# Varying an antibody Fv against an HMA domain

The target is an HMA domain-containing protein from Actinomycetes: MDTTTDASAPVNAATDASLVEASFGVAGMTCGNCVAHVTQELTAIDGVDAVEVDLVNGGVSGVTVRSRAPISDAAIAAAVEEAGYRVAER

The starting binder is an antibody Fv: VH: QVQLQESGPGLVKPSQTLSLTCSFSGFSSPISSMLVGWIRQPSGKGLEWLAYILNKRLKQYNPSLKSRLTISKDTSKNQVSLKITSVTAADTAVYFCAREKRFGFDYWGQGTLVTVSS VL: DIQMTQSTSSLSASVGDRVTITCRASQRINNILAWYQQKPGKAVKLLIYYASKLQSGVPSRFSGSGSGTDYTLTISSLQQEDFATYFCQQGFGDPSTFGQGTKLEIK

The Fv sits against a helical stretch of the target that includes N33, A36, H37, T39, Q40 and E41. It also reaches E82 and A83 on another helix, and G84 and Y85 in the loop that follows.

Every structure and outcome here comes from computation, and none has been measured. Binder residues are marked VH or VL, and numbering runs sequentially along each chain.

## VH L35→I

VH L35, in CDR-H1, rests against target A36, H37 and Q40 and makes a backbone hydrogen bond to Q40. Where L35→I is made, predicted affinity climbs, and this mutant becomes the best design so far.

Isoleucine keeps the same contacts, but its neighbours shift. VH L54 gains target A36, VH L58 trades A36 for V35, and VH K101 reaches target E82. Branching closer to the backbone may help the surrounding side chains settle.

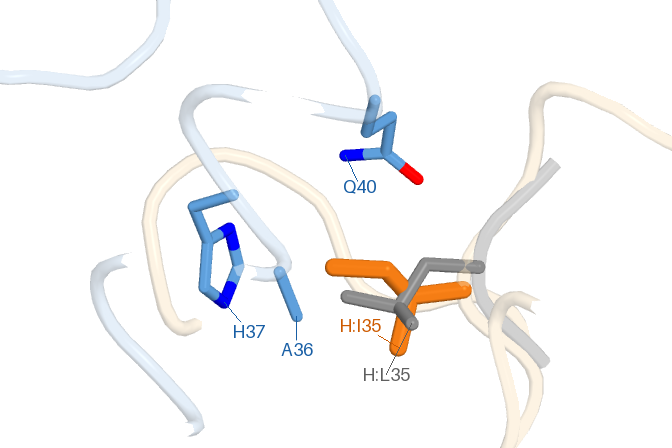
VH L35→I beside target A36, H37 and Q40, with the old side chain in gray, the new one in orange and target residues in blue. Dashes in these pictures mark polar contacts in a single prediction; a bond that most other predictions lack is treated as absent in the text.

## VH S33→Q and VH L54→T

VH S33 touches target T43 and A44, while VH L54, in CDR-H2, lies across target A36, T39 and Q40. This pair is flagged as probably far looser than the best design so far.

No reliable bound structure emerges. Glutamine may crowd the helix, or threonine may be too short to cover it, but the two effects cannot be separated.

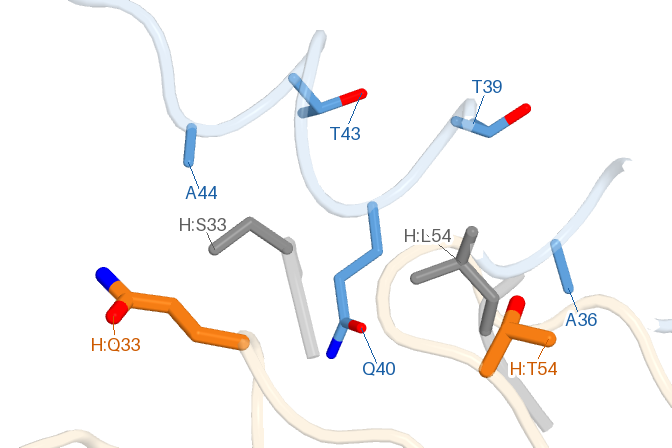
VH S33→Q and VH L54→T with target A36, T39, Q40, T43 and A44.

## VH I35→L and VH R102→K

VH I35 sits on target A36, H37 and Q40, and VH R102, in CDR-H3, forms a salt bridge with target E82. Set against the best design so far, the double mutant is a weaker predicted binder.

Lysine keeps the salt bridge, but VH L54 loses target A36 and VH K101 loses target E82. Both contacts arrived with isoleucine, so the return to leucine could explain the drop, though lysine may contribute.

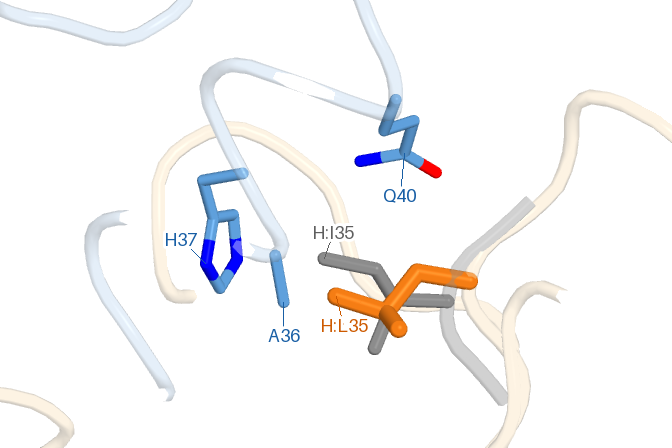
VH I35→L with target A36, H37 and Q40.

## VH F103→H

VH F103 nestles among target N33, C34, H37 and Y85. Put simply, F103→H is expected to make the binder stick more tightly, and it is carried forward.

Histidine still lies against target H37 and Y85, and adds hydrogen bonds to N33, Y85 and the backbone of A83. This pocket seems to suit a compact ring that can pair with its polar groups, which phenylalanine cannot do.

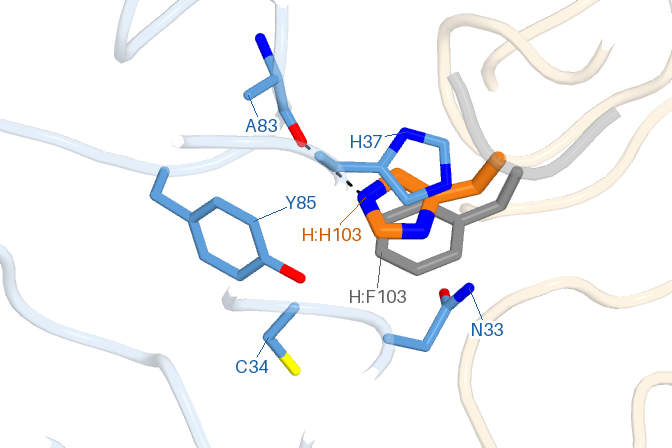
VH F103→H among target N33, C34, H37, A83 and Y85.

## VH Y52→R and VL Y50→N

The binder is altered at two tyrosines. VH Y52 touches target N33 and A36 and hydrogen-bonds to the backbone of G32 and N33, while VL Y50 bonds to the target backbone at E82 and G84. With both replaced, the modelled grip loosens.

VH R52 contacts only target N33, and VL N50 has no stable partner on the target. The lost bonds to the backbone are a plausible cost on either chain.

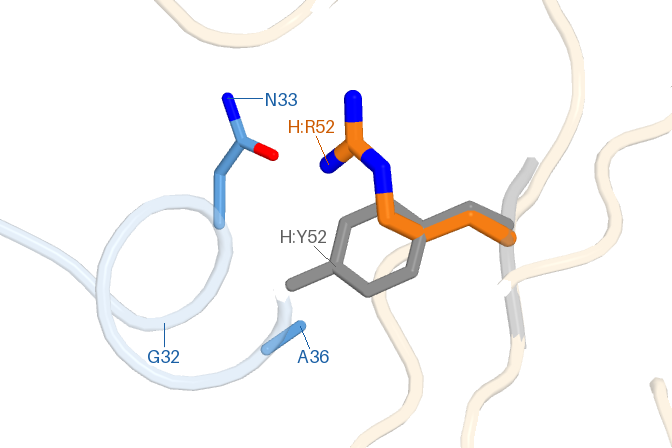
VH Y52→R with target G32, N33 and A36.

## VH E100→I

VH E100 leans on target H37 and hydrogen-bonds to it, while its backbone bonds to target Q40. Here's what E100→I does: it lowers predicted affinity.

Isoleucine preserves the packing and the backbone bond, but its side chain cannot hydrogen-bond to target H37. Nearby, VH H103 gives up its bond to target N33 and gains a backbone bond to H37. The likely lesson is that this target histidine prefers a polar partner at VH 100.

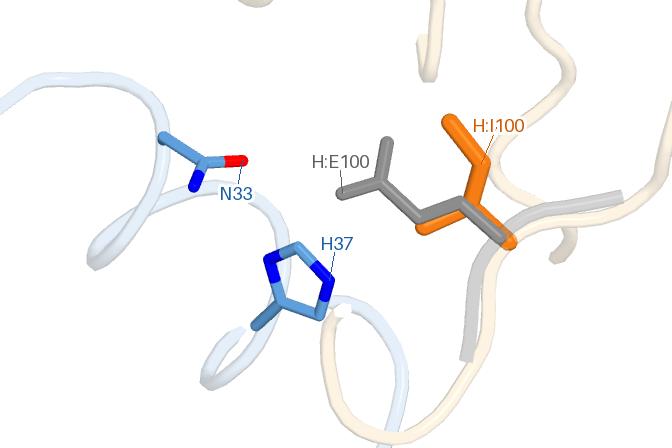
VH E100→I with target N33 and H37.

## VH H103→P

VH H103 contacts target H37 and bonds to N33, Y85 and the A83 backbone. Where proline takes its place, computed affinity falls steeply.

The complex is too uncertain for contacts to be read. Proline removes the aromatic ring and its hydrogen-bonding groups, and may also distort CDR-H3.

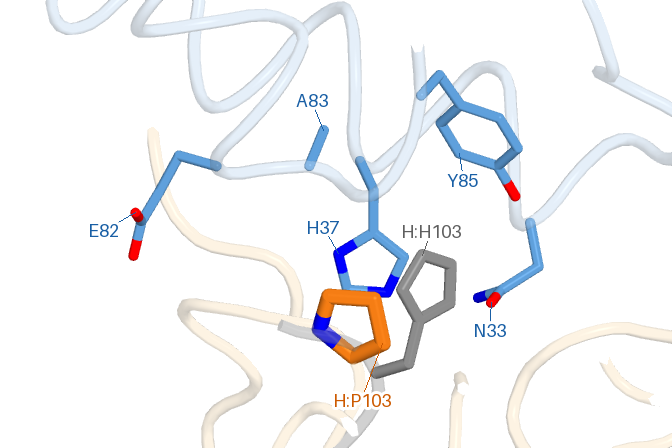
VH H103→P with target N33, H37, E82, A83 and Y85.

## VH L54→S and VH K101→N

VH L54 now covers target A36 and T39, and VH K101 makes a salt bridge with target E41. The prediction flags this mutant as probably much looser than the best design so far.

Its placement on the target is unclear. Serine gives up nonpolar surface and asparagine gives up a positive charge, and either could matter.

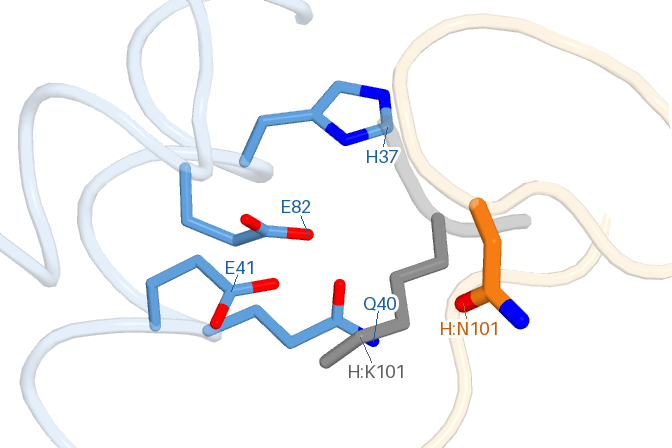
VH K101→N with target H37, Q40, E41 and E82.

## VH L54→G

This time VH L54 changes alone, losing the side chain that covers target A36 and T39. The L54→G mutant is predicted to be a far weaker binder than the best design so far.

There is no trustworthy bound arrangement to inspect, but the loss belongs to this one position. Leucine's hydrophobic contact probably anchors CDR-H2 on the helix, and glycine may make the loop floppier as well.

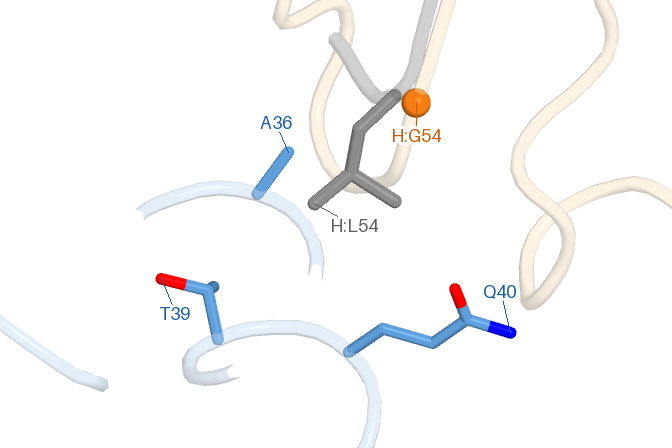
VH L54→G with target A36, T39 and Q40.

## VH I35→S and VH R102→N

VH I35 presses on target A36, H37 and Q40, and VH R102 pairs with target E82. In short, these mutations are expected to make the binder stick much less tightly.

The modelling does not settle on a dependable complex. Lost nonpolar bulk, a lost charge or both could be responsible.

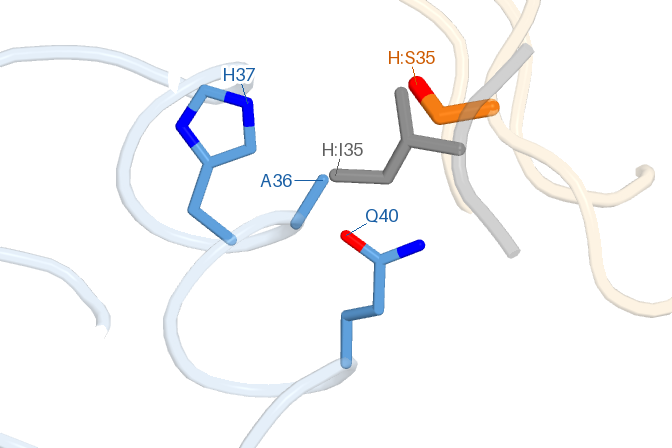
VH I35→S with target A36, H37 and Q40.

## VH K101→H

The binder is altered by VH K101→H, replacing the lysine that pairs with target E41. Its predicted grip is thereby loosened.

Histidine still reaches target E41, but with a hydrogen bond in place of the salt bridge, and VH L58 slips off target A36. Histidine is mostly uncharged at neutral pH, which suggests that this acidic spot rewards a full positive charge.

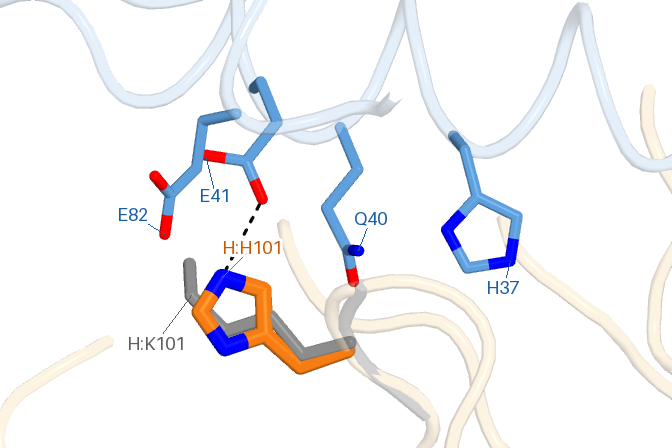
VH K101→H with target H37, Q40, E41 and E82.

## VH L54→D

Aspartate has roughly the branched shape of VH L54, the leucine on target A36 and T39, but carries a negative charge. Here's what L54→D does: it sharply lowers computed affinity.

VH D54 keeps only target A36, and VH L58 loses target V35, A36 and T39. A new bond from VH K56 to the backbone of target V51 does not compensate. Burying a charge is costly, and here it seems to disrupt the whole nonpolar patch.

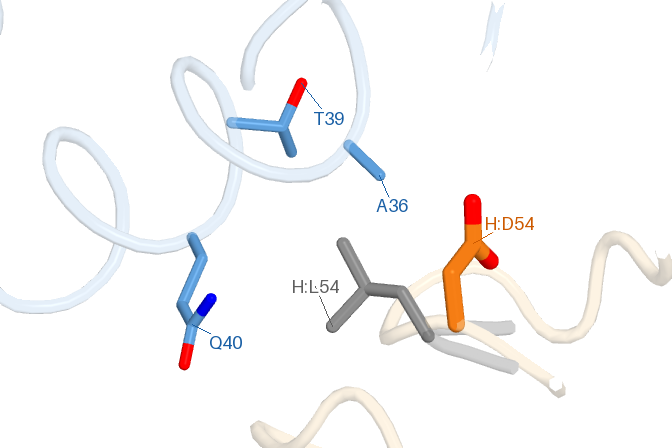
VH L54→D with target A36, T39 and Q40.

## VH R102→K and VH H103→Y

VH R102 bridges to target E82, while VH H103 engages target N33, H37, A83 and Y85. Where both mutations are made, predicted affinity drops a long way.

Lysine again holds the salt bridge. Tyrosine keeps target H37 and A83 but loses N33 and Y85. That points to a poor fit for the larger ring, although neither mutation is tested alone.

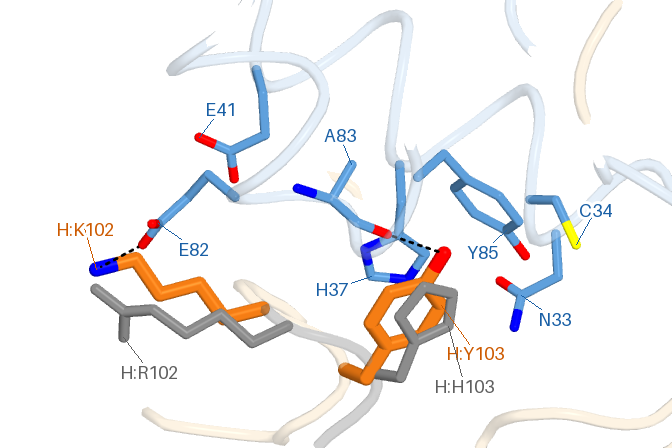
VH R102→K and VH H103→Y with target N33, C34, H37, E41, E82, A83 and Y85.

## VH K101→R and VL P95→H

VH K101 pairs with target E41, and VL P95, in CDR-L3, makes no lasting contact with the target. This pair is flagged as probably tighter than the best design so far, and both mutations are carried forward.

VH R101 forms salt bridges with both target E41 and E82. VL H95 has no consistent target contact either, but the backbones of VL G91 and VL G93 now bond to target N33, which VH H103 releases. The gain could come from arginine spanning two acids, from a reshaped CDR-L3, or from both.

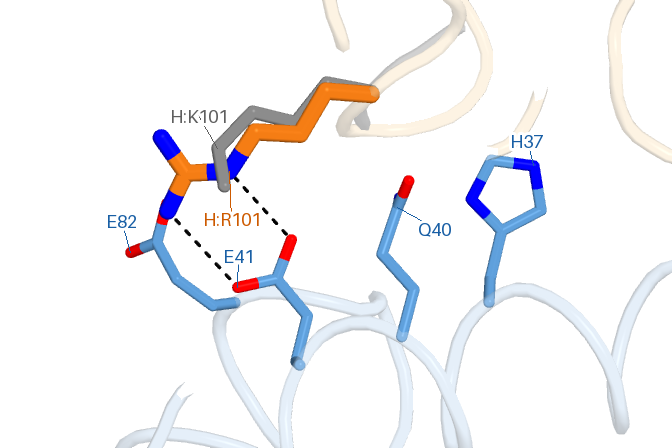
VH K101→R with target H37, Q40, E41 and E82.

## VH Y52→R and VH R102→Q

VH Y52 now rests on target N33 and bonds to its backbone, and VH R102 still pairs with target E82. Compared with the best design so far, this mutant is modelled as a weaker binder.

VH R52 bonds to target N33 but loses the hold on its backbone, and VH Q102 reduces the salt bridge to a hydrogen bond. Either could explain the decline, which comes despite new contacts from VH Q60 to target N33 and from VL D94 to target G32.

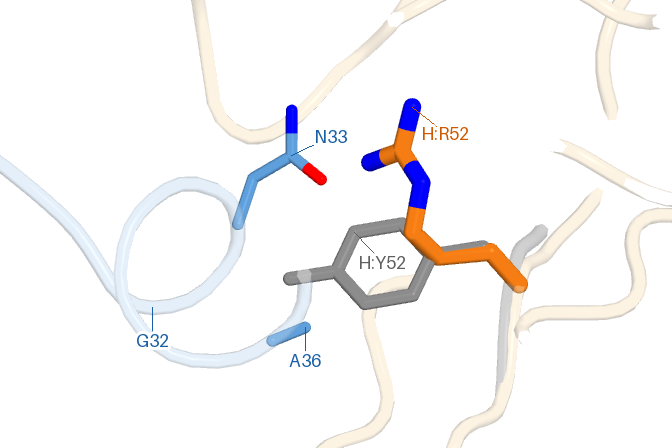
VH Y52→R beside target G32, N33 and A36.

## VL G91→N

VL G91 reaches target N33 through a backbone hydrogen bond. Put simply, G91→N is predicted to leave the binder sticking about as before, so glycine stays.

Asparagine keeps that bond and adds others to target N33 and H37, while VH E100 loses its bond to H37. The new bonds may merely offset the old one.

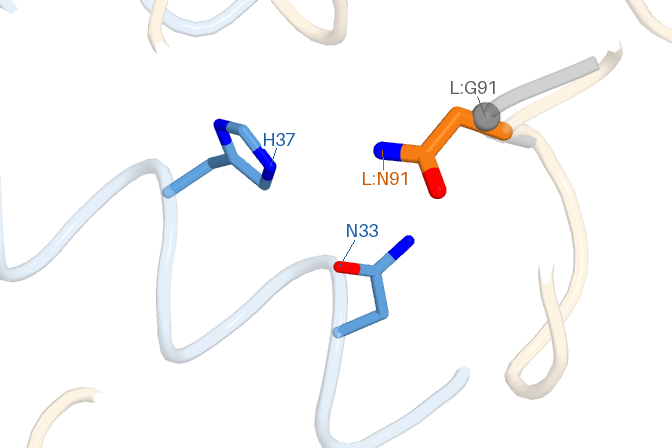
VL G91→N with target N33 and H37.

## The final design

The best design overall carries VH L35→I, VH K101→R, VH F103→H and VL P95→H. It is predicted to bind far better than the start.

Its sequence is: VH: QVQLQESGPGLVKPSQTLSLTCSFSGFSSPISSMIVGWIRQPSGKGLEWLAYILNKRLKQYNPSLKSRLTISKDTSKNQVSLKITSVTAADTAVYFCARERRHGFDYWGQGTLVTVSS VL: DIQMTQSTSSLSASVGDRVTITCRASQRINNILAWYQQKPGKAVKLLIYYASKLQSGVPSRFSGSGSGTDYTLTISSLQQEDFATYFCQQGFGDHSTFGQGTKLEIK

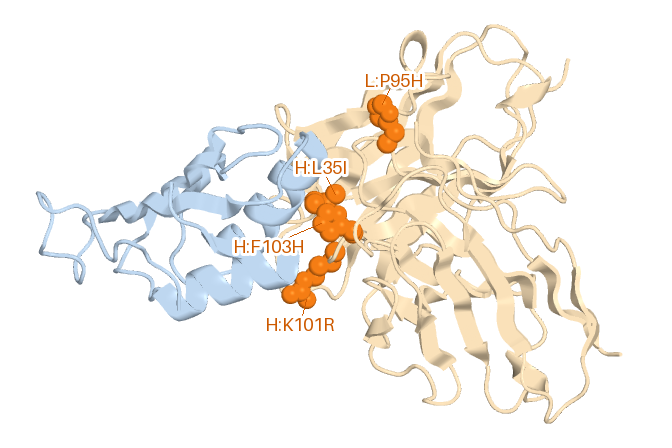
The whole final complex, with the target in pale blue, the binder in pale orange and side chains that differ from the start as orange spheres.

## What this target wants from a binder

Along the target helix from V35 to Q40, the predictions favor branched hydrophobic side chains: isoleucine at VH 35 and leucine at VH 54, with VH L58 alongside. Every mutant that replaces VH L54 fares far worse, including the two that change nothing else.

At target E41 and E82, they favor positive charge. The best design has arginine at both VH 101 and VH 102, although the evidence for arginine itself comes from paired mutations.

Around target H37 and Y85, they favor side chains that both pack and hydrogen-bond, namely glutamate at VH 100 and histidine at VH 103. VH Y52 and VL Y50 bond to the target backbone and look worth keeping, though neither is changed alone. The CDR-L3 backbone holds target N33, and an added side chain at VL 91 brings no clear benefit.

The predictions argue against small or acidic residues on the hydrophobic patch, neutral residues facing the two target glutamates, and a nonpolar residue at VH 100. At VH 103 they disfavor proline, and possibly a ring as large as tyrosine.